The target is a bacterial plasmid stabilization system protein: MTFKDVYILKDAVNDLEDGKIFYDQQELGVGDYFWDSVLADMESLMIHAGIHKKSNALHQMLAKRFPYVIYYEIKNDIVYVVAVLPMRRNPVWIIKKLEERS

The starting nanobody, numbered sequentially along its chain rather than by an antibody scheme: QVQLVESGGGLVQAGDSLRVSCAGSGFTFSLFSFGWFRQAPGKEREFVASIHRGGSTNYADSVRGRFTISRDNAESMMYLQMNSLKPEDTAVYYCAAGLGLFGPPKDEEPYDYWGQGTQVTVSS

The two are predicted to dock like this:
């Protein structure tokens, strides 16, 4: 355990907001549950960062309760969450989205 | 679009109290952590206080016991109550919002959104 904190970068905050809106449109209140659940998944990175599959310089952690992938990198003992994207999107779309953020 | 707007700054005498406020709009206020930072002329911006989305707080040693950070999620407002003001508290005070996950963050890096600042001047 050597990590100082987990920081959620601006693009990933926007991803969380998009997900919250999507789920609130399905049923009001589910967006808050989505937000809290995914943030709790990110909190686990203080212990588990670096153990997840790495592709294109980013580690990928599956969200526990929602079909989302949390993309993160580690720099100077800090975990940076770069993206939080739906699992079932076209892989080409995912790659393009991540490249726009590098 | 996310906006943070500070207000309540002004000129006060040493020993006085002042409350500065930060209004948030364009986001779900209750889901964010907030911080106050300040910058005196010719100095680097420094941490003052922060309040986590879960309610825990942290303070710079120079203000501990004199300043109190609080939030009102229903009104989308964050406050900094500044008591026993000293001339060295003179600065532009900035509010900031972000999602740093562990403890109220003291560094600027986890804060994604910043206000324009409000001037606080403490005369002797």
């Amino acid at each position: 355990m050597t990590f100082k904190d987990v920081y959620i970068l601006k693009d990933a905050v926007n991803d969380l907001e998009d997900g919250k809106i999507f789920y609130d449109q399905q049923e009001l209140g589910v967006g808050d549950y989505f937000w809290d659940s995914v943030l709790a998944d990110m909190e686990s990175l203080m212990i588990h960062a670096g153990i997840h599959k790495k592709s294109n310089a980013l580690h990928q952690m599956l969200a526990k309760r929602f079909p989302y992938v949390i993309y993160y990198e580690i720099k100077n003992d800090i975990v940076y969450v770069v993206a939080v994207l739906p699992m079932r999107r076209n892989p080409v779309w995912i790659i393009k989205k991540l490249e726009e953020r590098s | 679009q996310v906006q943070l707007v500070e207000s309540g700054g002004g000129l006060v005498q040493a020993g006085d109290s002042l409350r500065v406020s930060c209004a948030g709009s364009g986001f779900t206020f209750s889901l964010f952590s907030f911080g106050w930072f300040r910058q005196a002329p010719g100095k680097e911006r420094e941490f003052v206080a922060s309040i986590h989305r879960g309610g825990s707080t942290n303070y710079a040693d120079s203000v501990r016991g004199r300043f109190t950070i609080s939030r009102d999620n229903a009104e989308s407002m964050m406050y900094l109550q500044m008591n026993s003001l000293k001339p060295e508290d003179t600065a532009v005070y900035y509010c900031a919002a972000g999602l740093g996950l562990f403890g109220p963050p003291k560094d600027e890096e986890p804060y994604d959104y910043w206000g324009q600042g409000t001037q606080v001047t403490v005369s002797s």

All structures and binding outcomes below are computed predictions of the interface, and none was checked by experiment.

## Variant 1: T28Q/D112I

In the starting binder, T28 in CDR1 rested against target K20, and D112 in CDR3 lay against target K10. The variant T28Q/D112I was predicted to strengthen binding greatly and became the parent sequence.

Q28 only grazed target K20, D32 and W35, whereas I112 kept the K10 contact and reached target V13. New hydrogen bonds also joined the backbone of binder L99 to that of target I8, and the backbone of binder G103 to target D5. Isoleucine may have suited valine and the aliphatic stem of lysine better than aspartate did, helping CDR3 settle, but neither edit was tested alone.

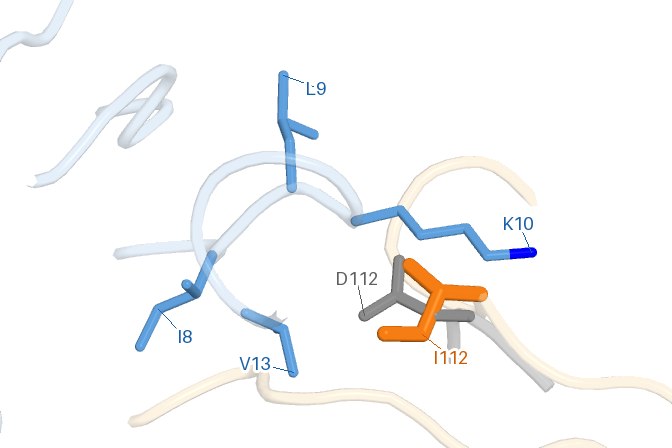
D112I beside target I8, L9, K10 and V13, with the old side chain gray, the new one orange and target residues blue. Only one of the repeated predictions is pictured each time, with dashes for its possible hydrogen bonds; the text counts only contacts that most of the models share.

## Variant 2: L99K

L99K changed a CDR3 leucine that packed against target I8 and shared a backbone hydrogen bond with it. The calculation strongly disfavored the edit, and the parent sequence was kept.

No reliable bound arrangement emerged, so the lysine's contacts could not be assigned. The likely difficulty was placing a charge among nonpolar side chains, where it would lose water without gaining a partner.

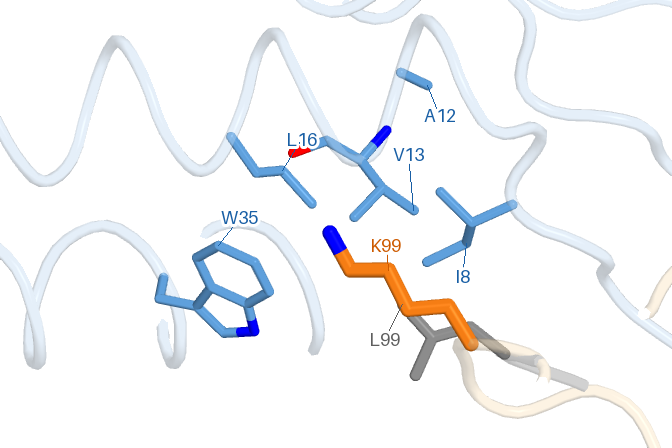
L99K laid onto the earlier design's pose, with target I8, A12, V13, L16 and W35.

## Variant 3: R53A/F102I

Binder R53 in CDR2 formed a salt bridge with target E43. F102 in CDR3 lay against target V6, E43 and M46, and its backbone hydrogen-bonded to target D5. Together, R53A/F102I were expected to reduce affinity sharply and were not retained.

A53 had no lasting contact with the target. I102 kept the backbone bond and touched D5 and M46, but lost V6 and E43. Shortening both side chains probably left the region around E43 poorly covered, although the cost could not be divided between them.

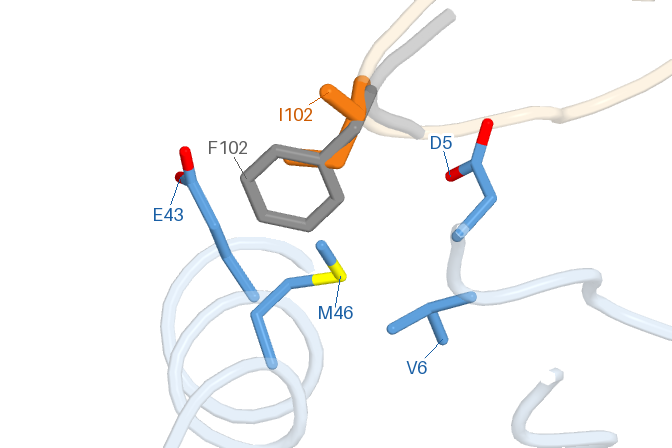
F102I with target D5, V6, E43 and M46.

## Variant 4: S30R/L99M

S30R/L99M combined an edit at a CDR1 serine that made no consistent target contact with one at the leucine lying on target I8. The pair was predicted to strengthen binding and was carried into the parent sequence.

R30 merely brushed target D36. M99 preserved the backbone bond and packing with I8 and extended to target V13. A flexible, uncharged chain plausibly fitted this nonpolar patch, and arginine may have added a loose attraction to the aspartate. Either edit could have supplied the gain.

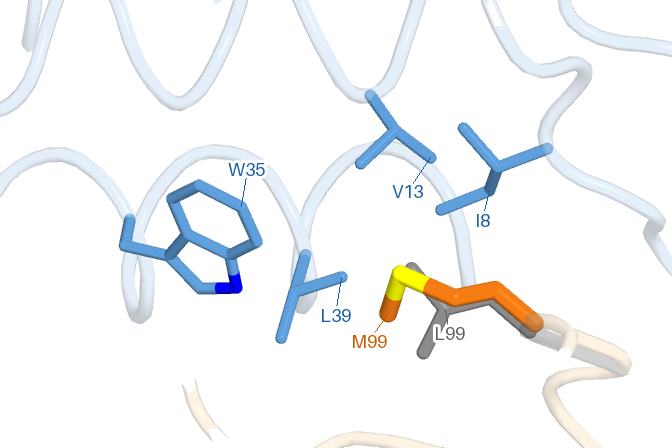
L99M among target I8, V13, W35 and L39.

## Variant 5: R53Q/P110I

R53Q/P110I replaced the binder arginine paired with target E43 and a CDR3 proline resting on target Y7. Predicted binding was essentially unchanged, so the parent sequence stood.

Q53 made no sustained target contact, while I110 touched both Y7 and target Y80. Binder F32 gained packing on target V13, but binder E109 and Y113 lost theirs on target Y80 and K10, respectively. Either the salt bridge contributed little or the new packing offset its loss. Its absence here also suggested that the F102 edit had mattered in variant 3.

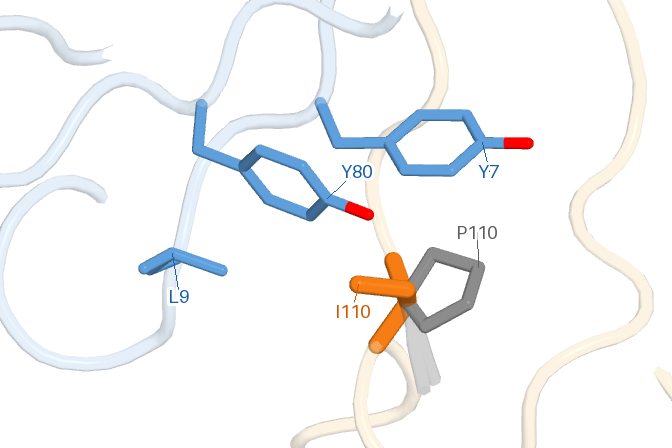
P110I near target Y7, L9 and Y80.

## Variant 6: M99Y

Binder M99 touched target I8 and V13 and was hydrogen-bonded to the I8 backbone. M99Y was expected to reduce affinity by a large margin and was set aside.

Y99 kept the same bond and the same packing partners, so the contacts did not explain the loss. A rigid ring may have been harder to accommodate in the loop as it then stood.

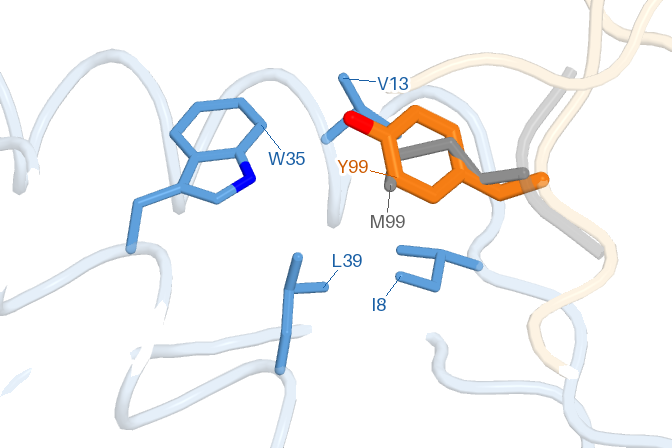
M99Y with target I8, V13, W35 and L39.

## Variant 7: G100S

G100, in the binder's CDR3, made only glancing contact with target D5, V6 and Y7. The calculation favored G100S, which joined the parent sequence.

S100 packed against Y7, and binder Q28 now lay against target W35. Because the edit came alone, the gain could be assigned to it. Serine probably supplied a small surface for the tyrosine ring to meet, and may also have restrained the backbone between binder residues 99 and 101, both bonded to the target's strand.

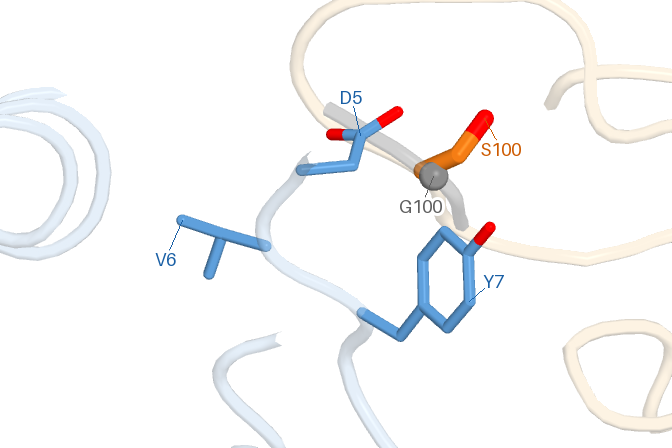
G100S alongside target D5, V6 and Y7.

## Variant 8: M99L

In the updated parent sequence, M99 contacted target I8, V13, W35 and L39 and retained its backbone bond to I8. M99L restored the starting residue, with little effect on expected affinity, and methionine stayed.

L99 kept everything except the L39 contact. The two hydrophobic side chains thus appeared nearly interchangeable beside S100, which cautioned against crediting methionine alone for the gain in variant 4.

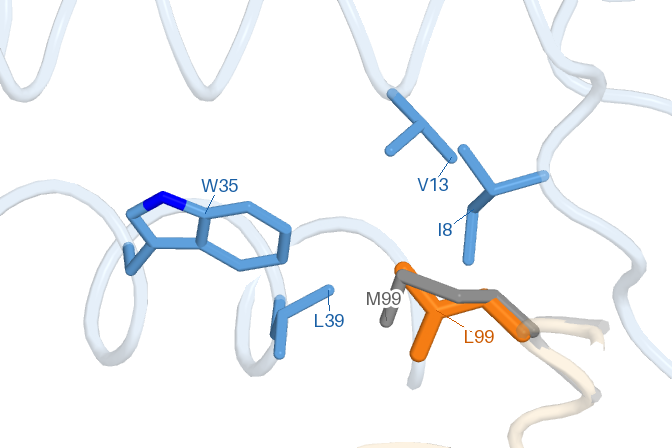
M99L against target I8, V13, W35 and L39.

## Variant 9: M99Y

M99Y was next applied to the parent sequence carrying S100, where the methionine lay among target I8, V13, W35 and L39. The calculation neither favored nor disfavored it, and it was not adopted.

Y99 kept the backbone bond, packed on I8, V13 and W35, and hydrogen-bonded to W35. Binder L101 picked up target L39, while binder L31 lost L39 and Q28 lost W35. This variant differed from variant 6 only at binder position 100, so tolerance for the ring seemed to depend on its neighbor, perhaps through the shape of the loop.

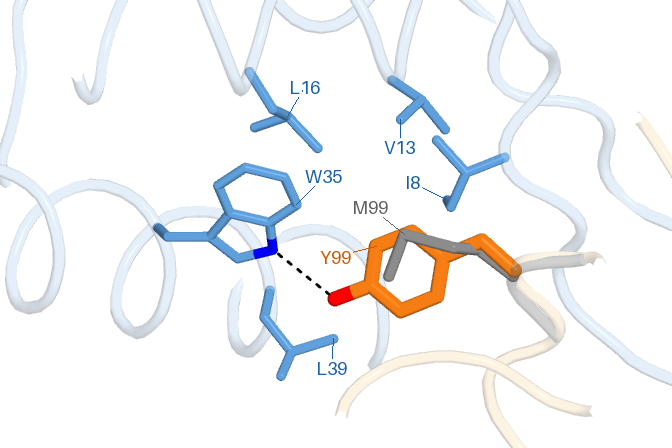
M99Y surrounded by target I8, V13, L16, W35 and L39.

## Variant 10: F102M/G103N

Binder F102 covered target V6, E43 and M46, and the backbones of both F102 and G103 hydrogen-bonded to target D5. With F102M/G103N, predicted binding remained about level, and the parent sequence was unchanged.

M102 traded packing on V6 for D5 but still reached E43 and M46. Both backbone bonds survived, and N103 added hydrogen bonds to D5 and the backbone of target K4. Methionine may have been an adequate substitute for the ring, or the asparagine may have compensated for poorer packing.

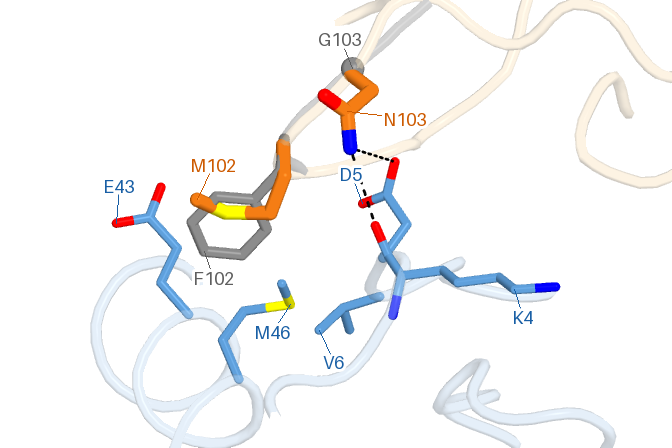
F102M/G103N with target K4, D5, V6, E43 and M46.

## Variant 11: S100F/F102K

S100F/F102K altered the binder serine against target Y7 and the phenylalanine spanning target V6, E43 and M46. This combination was predicted to weaken binding and was dropped.

F100 still touched Y7 but found no additional partner. K102 kept the backbone bond to target D5 and packed on D5 and M46, losing V6 and E43 and forming no salt bridge with either acid. Binder R53 also lost its salt bridge to E43, and L101 its packing on target I8. Bulk at 100, charge at 102 or both may have unsettled the loop.

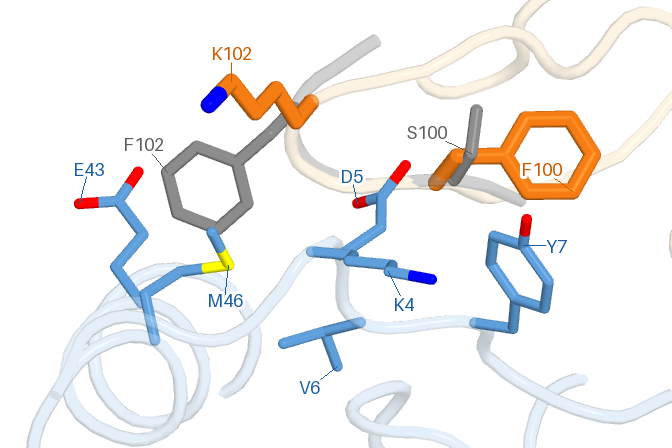
S100F/F102K beside target K4, D5, V6, Y7, E43 and M46.

## Variant 12: P110S

Binder P110 rested on target Y7. Expected affinity hardly moved with P110S, and the proline remained in the parent sequence.

S110 still met Y7, binder D107 gained packing and a hydrogen bond with that tyrosine, and binder I112 reached target L9. In exchange, binder Q28 lost its packing on target W35 and E109 its packing on target Y80. This part of CDR3 apparently had several comparable ways to cover Y7, not all requiring proline.

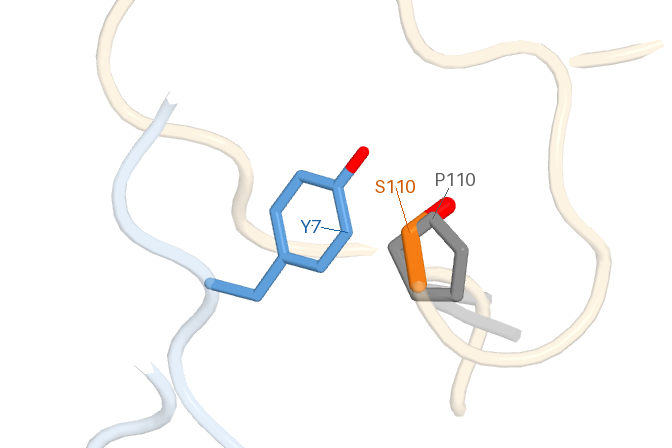
P110S next to target Y7.

## Variant 13: S100P/F102Y

With S100 against target Y7 and F102 against target V6, E43 and M46, the binder received S100P/F102Y. The variant was disfavored by the calculation and went no further.

P100 maintained the Y7 contact. Y102 kept the backbone bond to target D5 but packed only on D5 and M46, as isoleucine and lysine had. Loss of the E43 contact thus accompanied each disfavored variant at 102, whereas methionine had preserved it. The added hydroxyl may have displaced the ring, though proline's constraint on the backbone could also have been responsible.

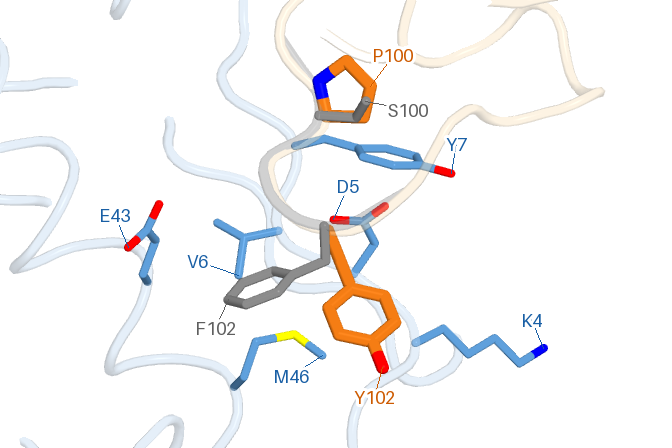
S100P/F102Y with target K4, D5, V6, Y7, E43 and M46.

## Variant 14: L31F

L31F enlarged a CDR1 side chain that lay on target W35 and L39. It made no appreciable difference to predicted binding, and leucine was retained.

F31 touched the same residues. This helical surface seemed to accept either hydrophobic shape without rewarding the larger one.

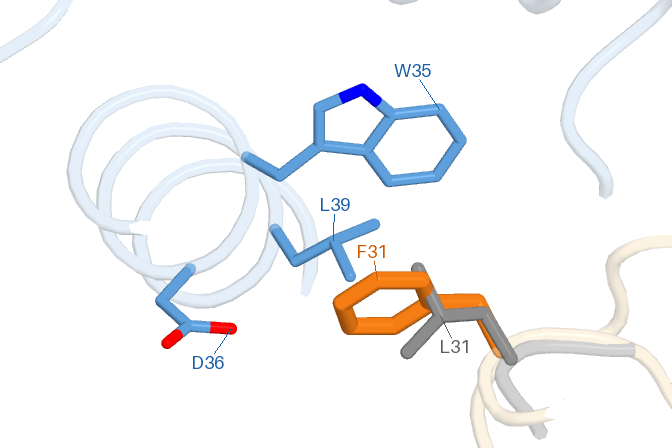
L31F near target W35, D36 and L39.

## Variant 15: I112L

Binder I112 packed against target K10 and V13. The calculation rated I112L about equal to the parent sequence, which was kept.

L112 exchanged V13 for target L9, remained on K10 and gained a backbone hydrogen bond to it. Moving the side chain's branch point probably swapped one comparable set of contacts for another.

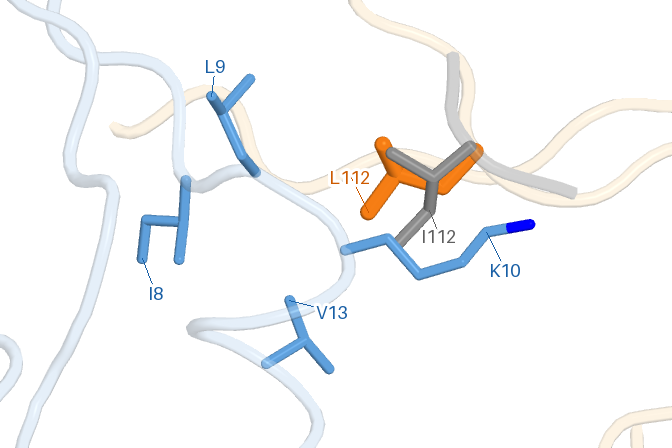
I112L with target I8, L9, K10 and V13.

## Variant 16: G103K/Y113D

In the binder, the G103 backbone hydrogen-bonded to target D5, and Y113 lay against target K10. G103K/Y113D was expected neither to enhance nor to reduce affinity appreciably, and was not carried forward.

K103 preserved the backbone bond without forming a salt bridge to D5. D113 replaced the tyrosine's packing with a salt bridge to K10. Water competes well for exposed charges, which may explain why the new ion pair brought no net benefit.

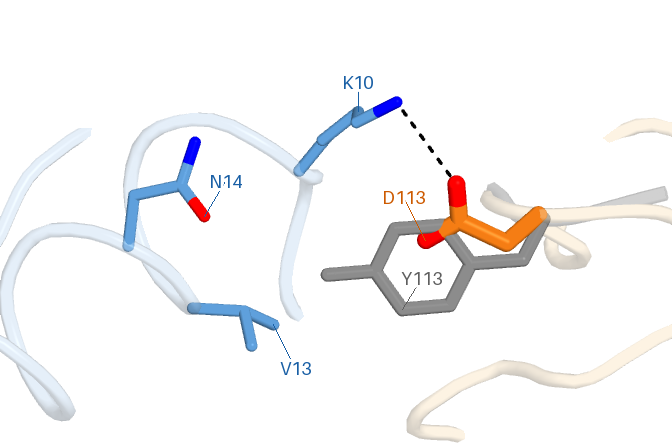
Y113D beside target K10, V13 and N14.

## The final design and the target's preferences

The best design overall was variant 7, which carried T28Q/S30R/L99M/G100S/D112I. It had a confidently modelled interface and was predicted to bind far more strongly than the starting nanobody.

Its sequence: QVQLVESGGGLVQAGDSLRVSCAGSGFQFRLFSFGWFRQAPGKEREFVASIHRGGSTNYADSVRGRFTISRDNAESMMYLQMNSLKPEDTAVYYCAAGMSLFGPPKDEEPYIYWGQGTQVTVSS

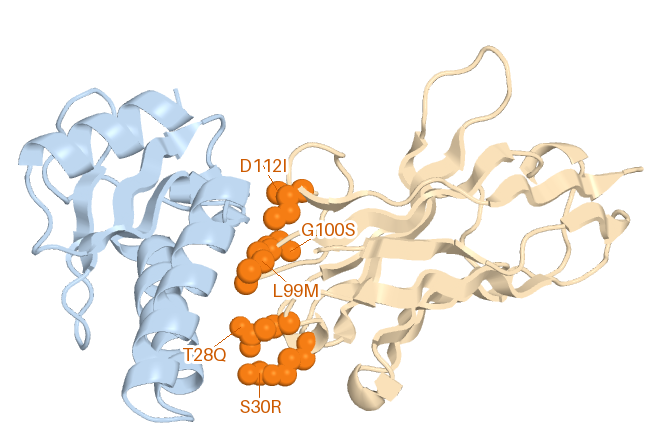
The whole final complex, with the target pale blue, the binder pale orange and side chains that differ from the start as orange spheres.

The predictions favored an interface built on binder residues 99 to 103, whose backbone hydrogen-bonded to target D5, V6 and I8. Position 99 was best served by methionine or leucine facing target I8, V13 and W35. Lysine there was strongly disfavored, and tyrosine was tolerated only beside S100. At 100, a small serine against target Y7 was preferred to glycine. L101, never edited, packed among target V6, I8, M42 and E43. At 102, the calculation favored a nonpolar side chain able to reach both E43 and M46, with phenylalanine the best-supported choice. Isoleucine, lysine and tyrosine at 102, and phenylalanine and proline at 100, appeared only in disfavored pairs and so warranted caution.

Around this core, the predictions supported isoleucine or leucine at binder 112 against target K10, and leucine or phenylalanine at 31 against target W35 and L39. Q28 and R30 arrived in favored pairs, but their separate contributions remained unknown. Binder positions 53, 103, 110 and 113 accepted substitutions in at least one setting. Overall, the calculation favored close nonpolar packing around a backbone-bonded CDR3, while additional hydrogen bonds or a salt bridge at the edges did not in themselves ensure stronger predicted binding.